# Mutating a nanobody against a Nostoc VapC family toxin

The target was a type II toxin-antitoxin system VapC family toxin from unclassified Nostoc, possibly a single domain of it: MKQRVIIDTGPLVAFINRREHLHAWVINTLATIEQPLLTCEAVIVETCFLLRNIYGGQETVMSLVDEGKILISMCLSEEVAVIKELLRQYQSVPM

The starting nanobody, numbered sequentially along its chain: QVQLVESGGGLVQTGGSLRLSCAASGRTDDINTMGWFRQAPGKEREFVSSIDIVELLTFYANSVKGRFTISRDNAKNTVYLQMNSLKAEDTAVYYCAASRDVTSSTRDPRYVDYWGQGTQVTVSS

Backbone model:
């Protein structure tokens, strides 16, 4: 059962930094989700900031984007219908 | 403890192909990246390729890009390295590597948590 999802800063940091207490949960959850993961530029910038002291962390974020595993595809005006449906279904678009 | 067992090495002609396998066993619950390093005689061990547990991060050394393909079978805790268009320069002992990290630091041998015993690959003309 794999679905496209919007990934937020918290899960992305938890995936990359194995010291996050939700790291194992995120790994298991990502195994059930179809790539690419969707996100916006603000999430990528925030994630890179939070990983600035993790060896290889920022490069890893850039690799995910460069390889098309994370797609920066969300322009709010173009994606409102998708965002509204995901908000209704998962109640999980944090800021 | 985690044990890594390599197989598939051997002698092959230039231009030929080999497929290496590495099976992980033991306490593998926190292994998130597996991959390959190689070491030619008189040289330092160098990164070849790696793949993470959810297949979001795949890395290759520049010298093998386009010729080698890494893949994994999570049900078997096994990674594979398909080596095509082999060159004499690919002659080395190939070591399986495993890490608890997913970051690009796993391309640094200092961040490898477990090593296999190695399998010899020899490419001859």
């Amino acid at each position: 059962m794999k679905q496209r999802v919007i990934i937020d800063t918290g899960p992305l940091v938890a995936f990359i930094n194995r010291r996050e207490h939700l790291h194992a949960w995120v790994i298991n959850t990502l195994a059930t989700i179809e790539q690419p993961l969707l996100t916006c530029e603000a999430v990528i910038v925030e994630t890179c900031f939070l990983l600035r002291n993790i060896y290889g962390g920022q490069e890893t974020v850039m690799s995910l984007v460069d390889e098309g595993k994370i797609l920066i595809s969300m322009c709010l005006s173009e994606e409102v219908a998708v965002i509204k449906e995901l908000l209704r279904q998962y109640q999980s678009v944090p800021m | 403890q985690v044990q890594l067992v390599e197989s598939g090495g051997g002698l092959v002609q230039t231009g030929g192909s080999l497929r290496l396998s590495c099976a992980a066993s033991g306490r593998t619950d926190d292994i998130n990246t597996m991959g390959w390093f190689r070491q030619a005689p008189g040289k330092e061990r160098e990164f070849v390729s790696s793949i993470d547990i959810v297949e979001l991060l795949t890395f290759y050394a520049n010298s093998v890009k386009g010729r080698f393909t890494i893949s994994r079978d999570n049900a078997k805790n096994t990674v594979y390295l398909q080596m095509n268009s082999l060159k004499a320069e690919d002659t080395a002992v190939y070591y399986c590597a495993a890490s608890r990290d997913v970051t690009s630091s796993t391309r640094d041998p200092r961040y490898v948590d477990y090593w296999g015993q190695g399998t010899q690959v020899t490419v001859s003309s």

Every structure and binding effect described here was predicted by computation, not measured.

## Step 1: Glu55Asp + Arg100Leu + Val102Pro

Against the parent sequence, Glu55Asp + Arg100Leu + Val102Pro was predicted to bind far more weakly. The variant had no reliable pose. In the parent, binder Glu55 in CDR2 hydrogen-bonded through its backbone to target Gln35, while in CDR3 Arg100 lay against target Arg18 and Val102 against target Phe15 and Ile16. Proline restricts the backbone and may have distorted CDR3.

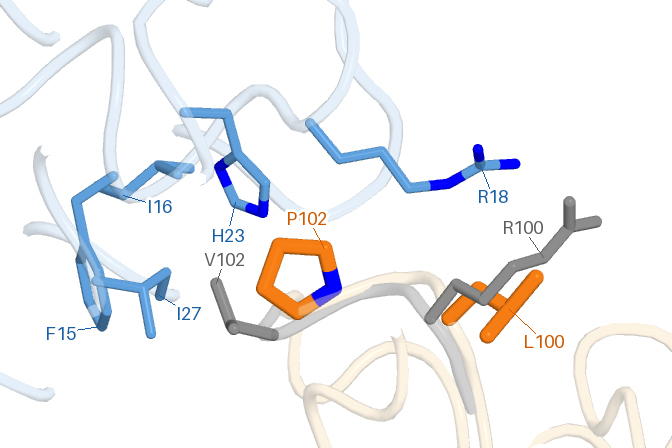
Val102Pro and Arg100Leu laid onto the parent's pose near target Phe15, Ile16 and Arg18, with old side chains gray, new ones orange and target residues blue. The close-ups each come from a single predicted structure, whose polar contacts are dashed; a bond that most other predictions lack is treated as absent in the text.

## Step 2: Arg100Leu + Ser105Ala + Tyr111Phe

The Arg100Leu + Ser105Ala + Tyr111Phe variant probably bound about as well as the parent, by prediction, and was not kept. Leu100 still touched target Arg18, now without like-charge repulsion, and Ala105 and Phe111 still met target Tyr55. Binder Asp108 lost its hydrogen bond to that tyrosine, perhaps offsetting any benefit.

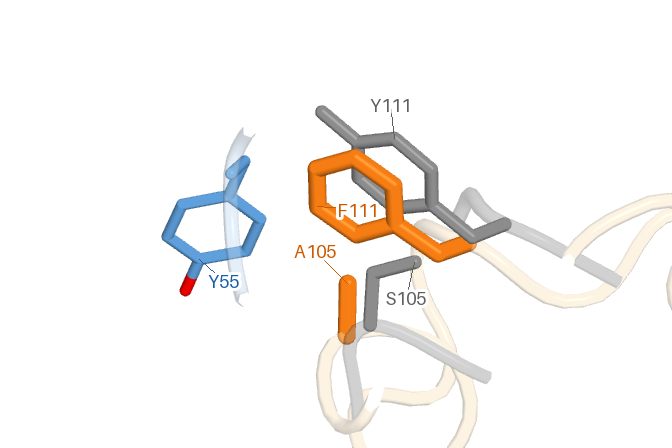
Ser105Ala and Tyr111Phe beside target Tyr55.

## Step 3: Leu57Arg + Ser105Asp + Asp108Ala

For Leu57Arg + Ser105Asp + Asp108Ala, modelled binding was severely impaired. No dependable pose emerged. Binder Leu57 had nestled against target Phe15, Thr60 and Leu64, a largely nonpolar patch likely to suit a charged arginine poorly. The other mutations altered the binder's contacts with target Tyr55, so the cause remained uncertain.

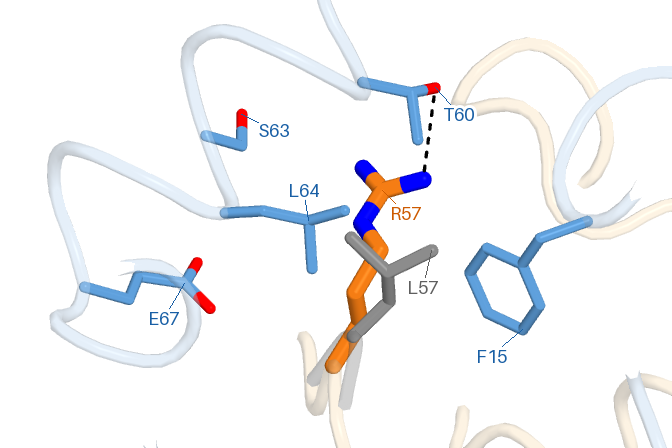
Leu57Arg near target Phe15, Thr60 and Leu64.

## Step 4: Glu55Arg + Val102Tyr + Ser105Leu

With Glu55Arg + Val102Tyr + Ser105Leu, the predicted hold on the target became much looser. The binder could not be placed with confidence. Larger side chains at 102 and 105 may have crowded target Phe15, Ile16 and Tyr55, while binder position 55 reversed its charge.

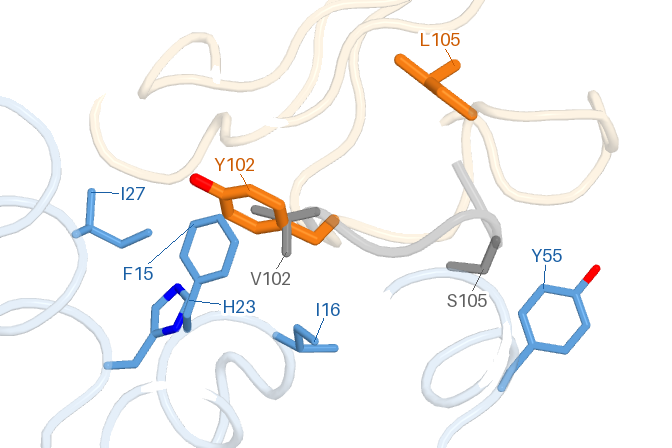
Val102Tyr and Ser105Leu near target Phe15, Ile16 and Tyr55.

## Step 5: Leu57Ile + Arg100Ile + Ser104Asn

The computed outcome of Leu57Ile + Arg100Ile + Ser104Asn, relative to the parent, was a loss. Both isoleucines kept their predecessors' packing partners. Binder Asn104 retained hydrogen bonds to target Glu59 and Thr60 but lacked serine's bond to the backbone of target Gly56. The larger amide may have fitted less comfortably there.

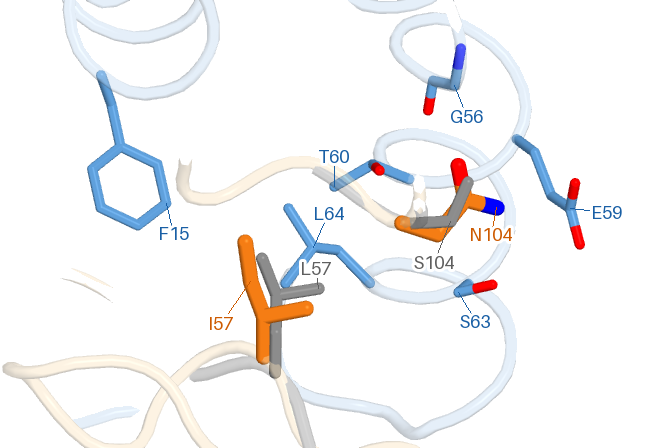
Ser104Asn and Leu57Ile near target Phe15, Gly56, Glu59 and Thr60.

## Step 6: Leu56Ser + Asp101Gln + Ser105Gly

Compared with the parent, Leu56Ser + Asp101Gln + Ser105Gly was far weaker in predicted binding. Its pose was unresolved. The mutations removed the binder leucine covering target Phe15, Gln35 and Lys69, the charge that formed a salt bridge with target Arg18, and a side chain touching target Tyr55. Any of these could have mattered.

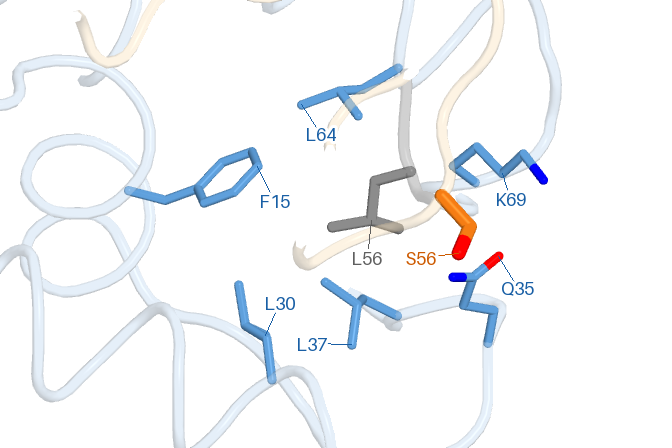
Leu56Ser laid onto the parent's pose near target Phe15, Gln35 and Lys69.

## Step 7: Leu57Val + Arg100Gln + Ser104Ala

The Leu57Val + Arg100Gln + Ser104Ala variant probably bound better, according to the prediction, and became the parent sequence. Neutral Gln100 hydrogen-bonded to target Arg18, plausibly turning repulsion into attraction. Val57 kept leucine's partners. Ala104 gave up serine's side-chain hydrogen bonds but fitted against target Gly56 and Glu59, retaining its backbone bond to target Thr60. Binder Glu55 also gained a backbone bond to target Lys69. No mutation could be credited alone.

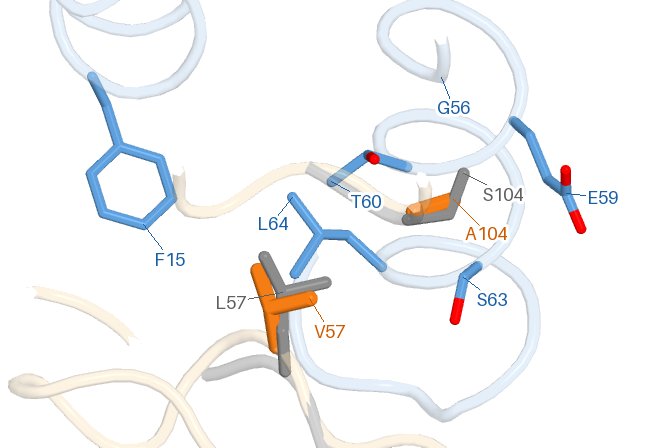
Leu57Val and Ser104Ala near target Phe15, Gly56, Glu59, Thr60 and Leu64.

## Step 8: Glu55Gln + Asp108Met + Tyr111Phe

Modelling of Glu55Gln + Asp108Met + Tyr111Phe indicated impaired binding. Binder Gln55 kept the backbone hydrogen bond to target Gln35 but lost the one to target Lys69. Met108 and Phe111 both lay against target Tyr55, although methionine could not supply aspartate's hydrogen bond.

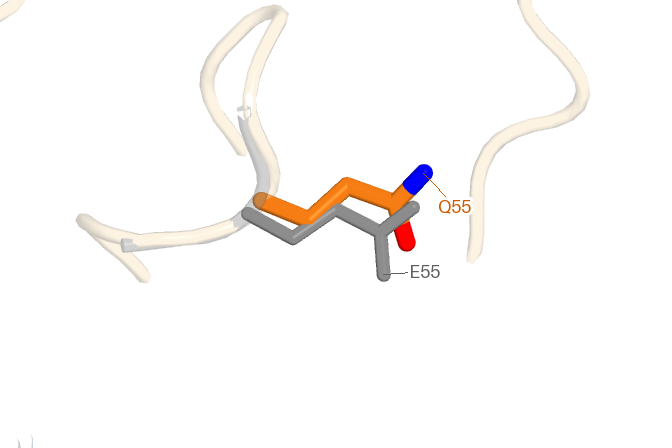
Glu55Gln, with no target residue close enough to be drawn.

## Step 9: Ser105Ala + Asp108Met + Tyr111Phe

Ser105Ala + Asp108Met + Tyr111Phe left the predicted hold neither tighter nor looser, and the parent was retained. All the new side chains touched target Tyr55, while binder Gln100 stopped packing against target Arg18. Since Met108 and Phe111 were tolerated here, Glu55Gln became the likelier cause of the previous loss.

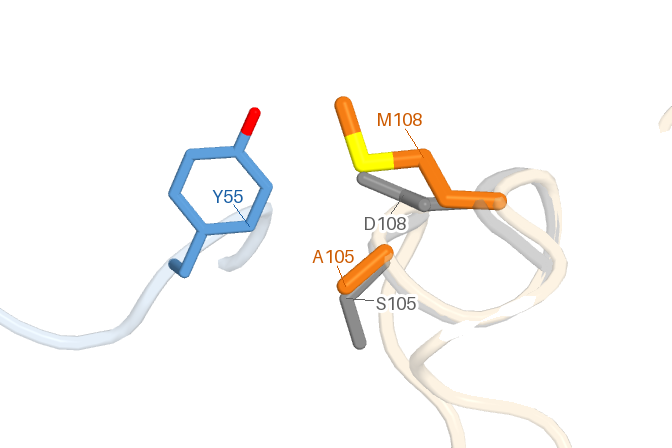
Ser105Ala and Asp108Met beside target Tyr55.

## Step 10: Thr58Ile + Asp108Met + Tyr111Phe

For Thr58Ile + Asp108Met + Tyr111Phe, the computed result was a gain over the parent, and all three were carried forward. Met108 and Phe111 again offered nonpolar surfaces to the ring of target Tyr55. Comparison with steps 8 and 9 pointed toward Thr58Ile, but the contacts did not explain why: threonine had grazed target Ser63 and Lys69, and isoleucine grazed only Lys69.

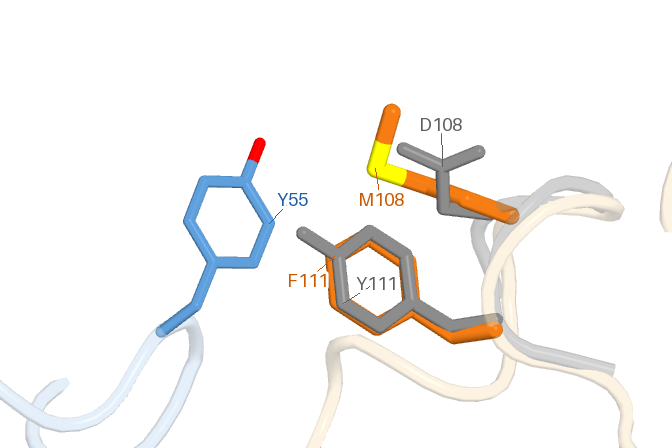
Asp108Met and Tyr111Phe beside target Tyr55.

## Step 11: Ile53Ala + Ile58Thr + Met108Arg

Set against the new parent, Ile53Ala + Ile58Thr + Met108Arg was predicted to be weaker. Binder Ala53 lost a faint contact with target Ile27, and position 58 reverted to threonine. Arg108 hydrogen-bonded to target Tyr55, and binder Leu56 gained a backbone bond to target Lys69, but these additions evidently did not compensate.

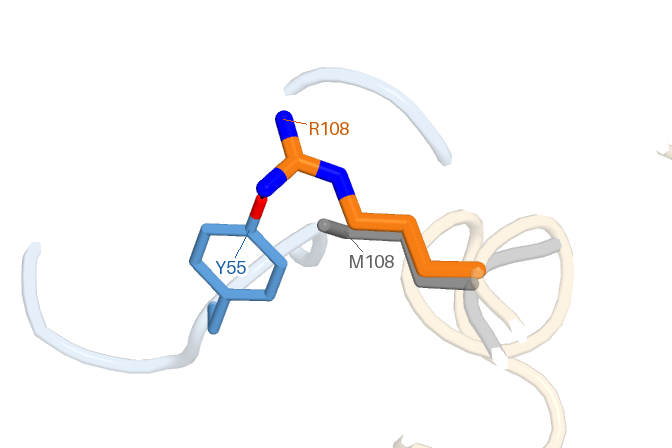
Met108Arg beside target Tyr55.

## Step 12: Ile53Val + Leu56Arg + Phe59Trp

The Ile53Val + Leu56Arg + Phe59Trp variant probably bound far worse, as modelled. No trustworthy pose was found. Arginine put a positive charge where binder Leu56 had touched target Phe15 and Lys69, a plausibly hostile setting. Tryptophan also added bulk where binder Phe59 had met target Ser63, and Val53 trimmed a marginal contact residue.

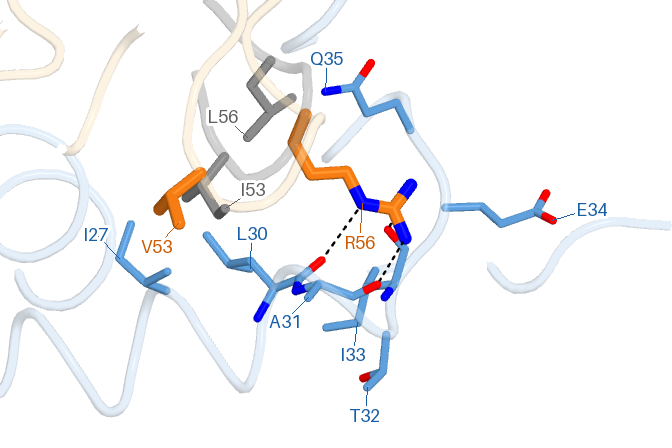
Leu56Arg and Ile53Val near target Ile27, Leu30, Ala31 and Gln35.

## Step 13: Ile58Leu + Gln100Ala + Thr103Ser

The prediction for Ile58Leu + Gln100Ala + Thr103Ser was impaired binding. Binder Leu58 remained peripheral, Ala100 scarcely reached target Arg18, and neighboring Asp101 lost its salt bridge to that arginine. Ser103 kept the hydrogen bond to the backbone of target Tyr55 but, lacking threonine's methyl group, no longer packed against target Ile16 and Gly56.

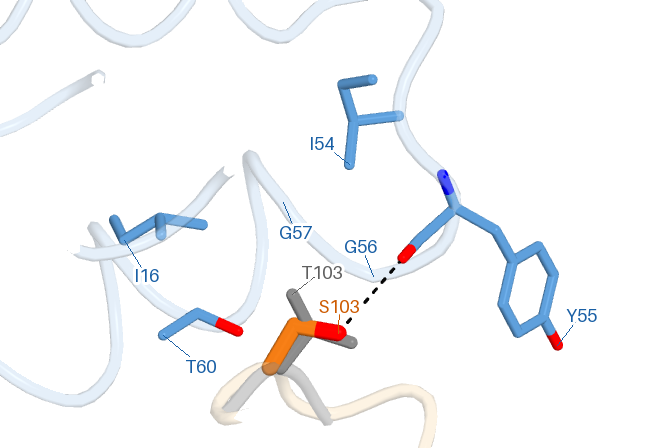
Thr103Ser near target Ile16, Tyr55 and Gly56.

## Step 14: Asn32Tyr + Asp52Ile + Val54Ala

After Asn32Tyr + Asp52Ile + Val54Ala, the modelled hold was much looser. Binder Val54 had covered target Phe15, Ile27, Leu30 and Ala31, whereas alanine made no lasting contact, and binder residues 55 and 57 lost contacts too. This suggested that a hydrophobic anchor had been removed. However, CDR1 position 32 also traded a hydrogen bond to target His23 for contact with target Ile27, and position 52 lost its light touch on target Phe15.

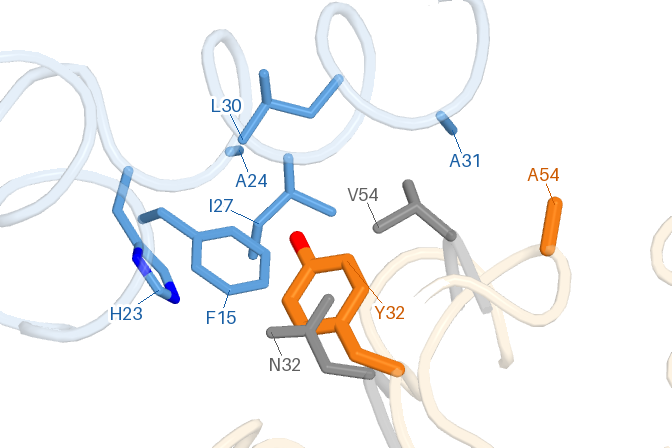
Val54Ala and Asn32Tyr near target Phe15, His23, Ile27, Leu30 and Ala31.

## Step 15: Leu56Thr + Gln100Asp + Arg110Gln

Leu56Thr + Gln100Asp + Arg110Gln amounted to a predicted loss relative to the parent. Binder Asp100 formed a salt bridge with target Arg18 and Thr56 hydrogen-bonded to target Gln35. Yet Thr56 no longer reached target Phe15, binder Val54 lost its backbone bond to Gln35, and Gln110 lost a slight contact with target Tyr55. The new polar interactions apparently could not offset these losses.

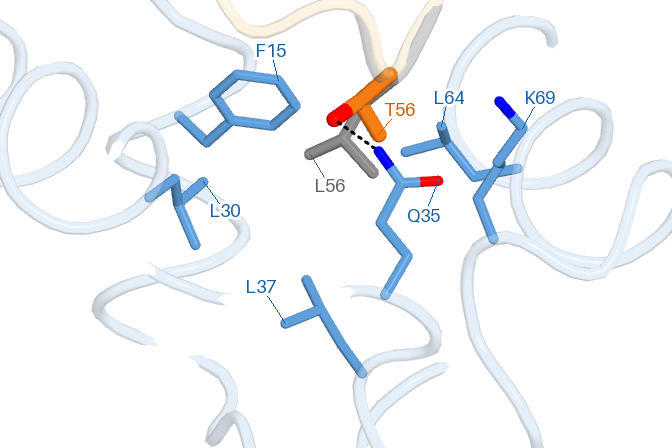
Leu56Thr near target Phe15, Gln35 and Lys69.

## Step 16: Leu56Phe + Gln100Lys + Thr103Ser

Beside the parent, Leu56Phe + Gln100Lys + Thr103Ser gave weaker computed binding. Binder Phe56 extended its reach to target Leu37 and Leu64, but binder Val54 again lost its backbone bond. Lys100 restored a positive charge beside target Arg18, and Ser103 again shed threonine's packing. These costs may have masked any benefit from the ring.

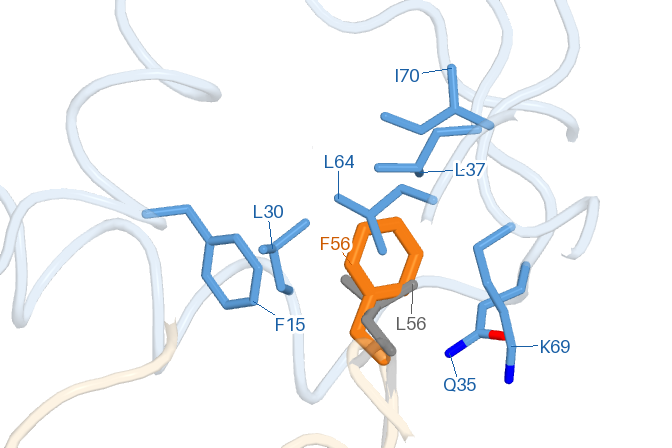
Leu56Phe near target Phe15, Gln35, Leu37, Leu64 and Lys69.

## Step 17: Glu55Gly + Val57Leu + Met108Glu

The Glu55Gly + Val57Leu + Met108Glu variant probably bound worse, on the prediction. Binder Leu57 kept valine's partners, and Glu108 and Arg110 hydrogen-bonded to target Tyr55. However, Gly55 lost the backbone bond to target Lys69, and binder Val54 let go of target Ala31 and Gln35. Glycine's flexibility may have unsettled CDR2.

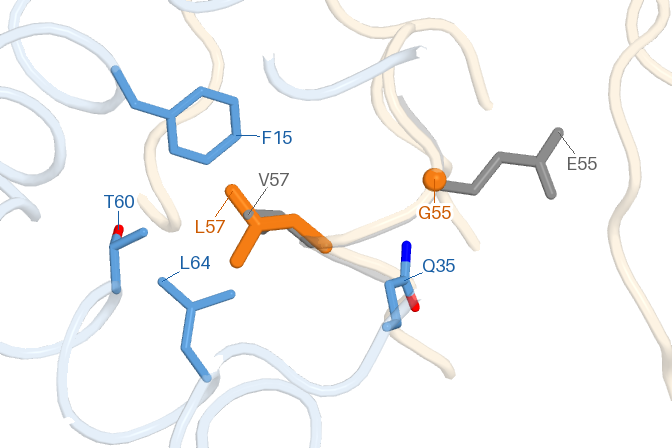
Val57Leu and Glu55Gly near target Phe15, Gln35, Thr60 and Leu64.

## Step 18: Asn32Gly + Phe59Leu + Thr103Val

Computed binding for Asn32Gly + Phe59Leu + Thr103Val was impaired. Binder Gly32 and Leu59 lost touch with target His23 and Ser63, respectively. Val103 preserved threonine's packing but had no hydroxyl to bond to the backbone of target Tyr55. Together with the serine variants, this suggested that both of threonine's groups were useful.

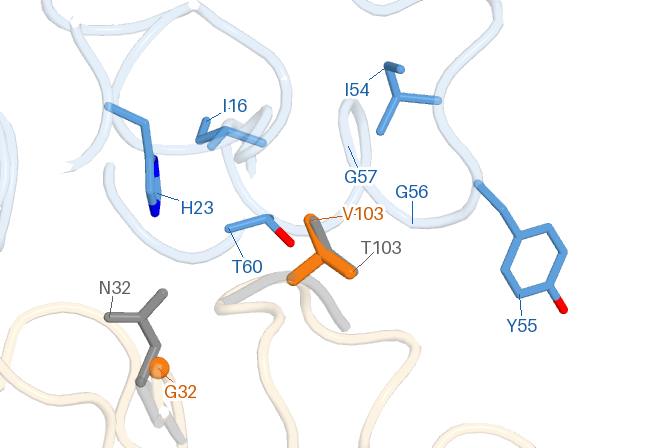
Thr103Val and Asn32Gly near target Ile16, His23, Tyr55 and Gly56.

## Step 19: Ser105Ala + Arg107Lys + Val112Met

Ser105Ala + Arg107Lys + Val112Met tightened the predicted hold, and the mutations were kept. Binder Ala105 still touched target Tyr55, Lys107 preserved the salt bridge to target Glu59, and position 112 made no steady target contact before or after. The contacts did not account for the improvement.

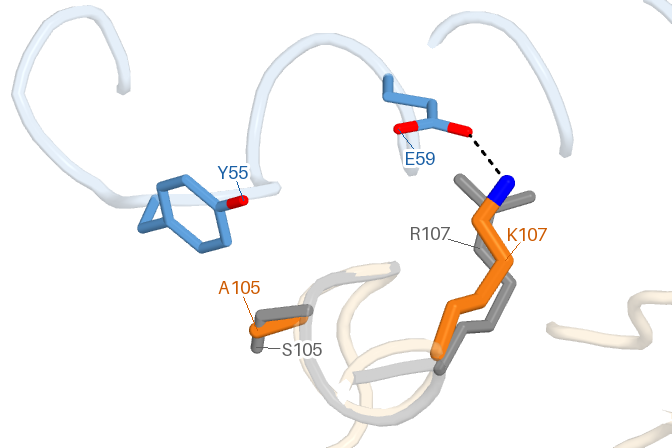
Ser105Ala and Arg107Lys near target Tyr55 and Glu59.

## The resulting design and what the target favors

The best design combined the mutations from steps 7, 10 and 19. It had a confidently modelled interface and was predicted to bind far better than the starting nanobody.

Its sequence: QVQLVESGGGLVQTGGSLRLSCAASGRTDDINTMGWFRQAPGKEREFVSSIDIVELVIFYANSVKGRFTISRDNAKNTVYLQMNSLKAEDTAVYYCAASQDVTAATKMPRFMDYWGQGTQVTVSS

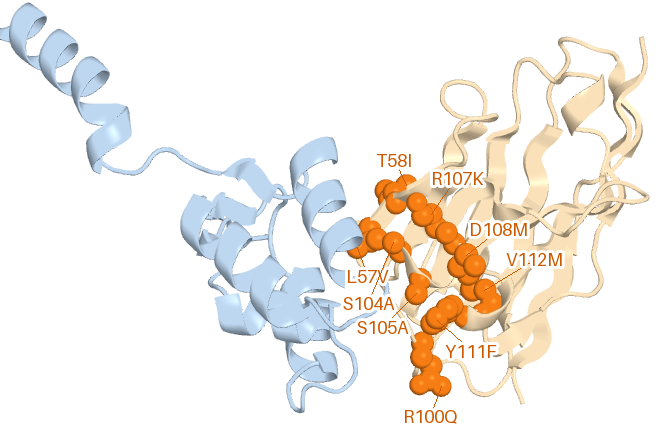
The final complex, with the target pale blue, the binder pale orange and side chains that differ from the start as orange spheres.

Because mutations came in groups, preferences at single positions remained inferences. The predictions favored covering target Phe15 and its neighbors with aliphatic side chains: binder Val54, Leu56, Val57 and Val102. Backbone hydrogen bonds from binder Val54 and Glu55 to target Gln35, and from Glu55 to target Lys69, accompanied this packing, with binder Phe59 resting on target Ser63.

In CDR3, they favored neutral, polar Gln100 and acidic Asp101 facing target Arg18, and a positive charge at 107 facing target Glu59. Thr103 offered both packing and a hydrogen bond, small Ala104 fitted against target Gly56, and nonpolar Ala105 and Phe111 suited target Tyr55.

The predictions argued against arginine or small polar residues at binder position 56, arginine at 57, shrinking Val54, proline or tyrosine at 102, and replacing Glu55 or Thr103. Extra hydrogen bonds or salt bridges did not rescue variants that gave up contacts around target Phe15 and Gln35.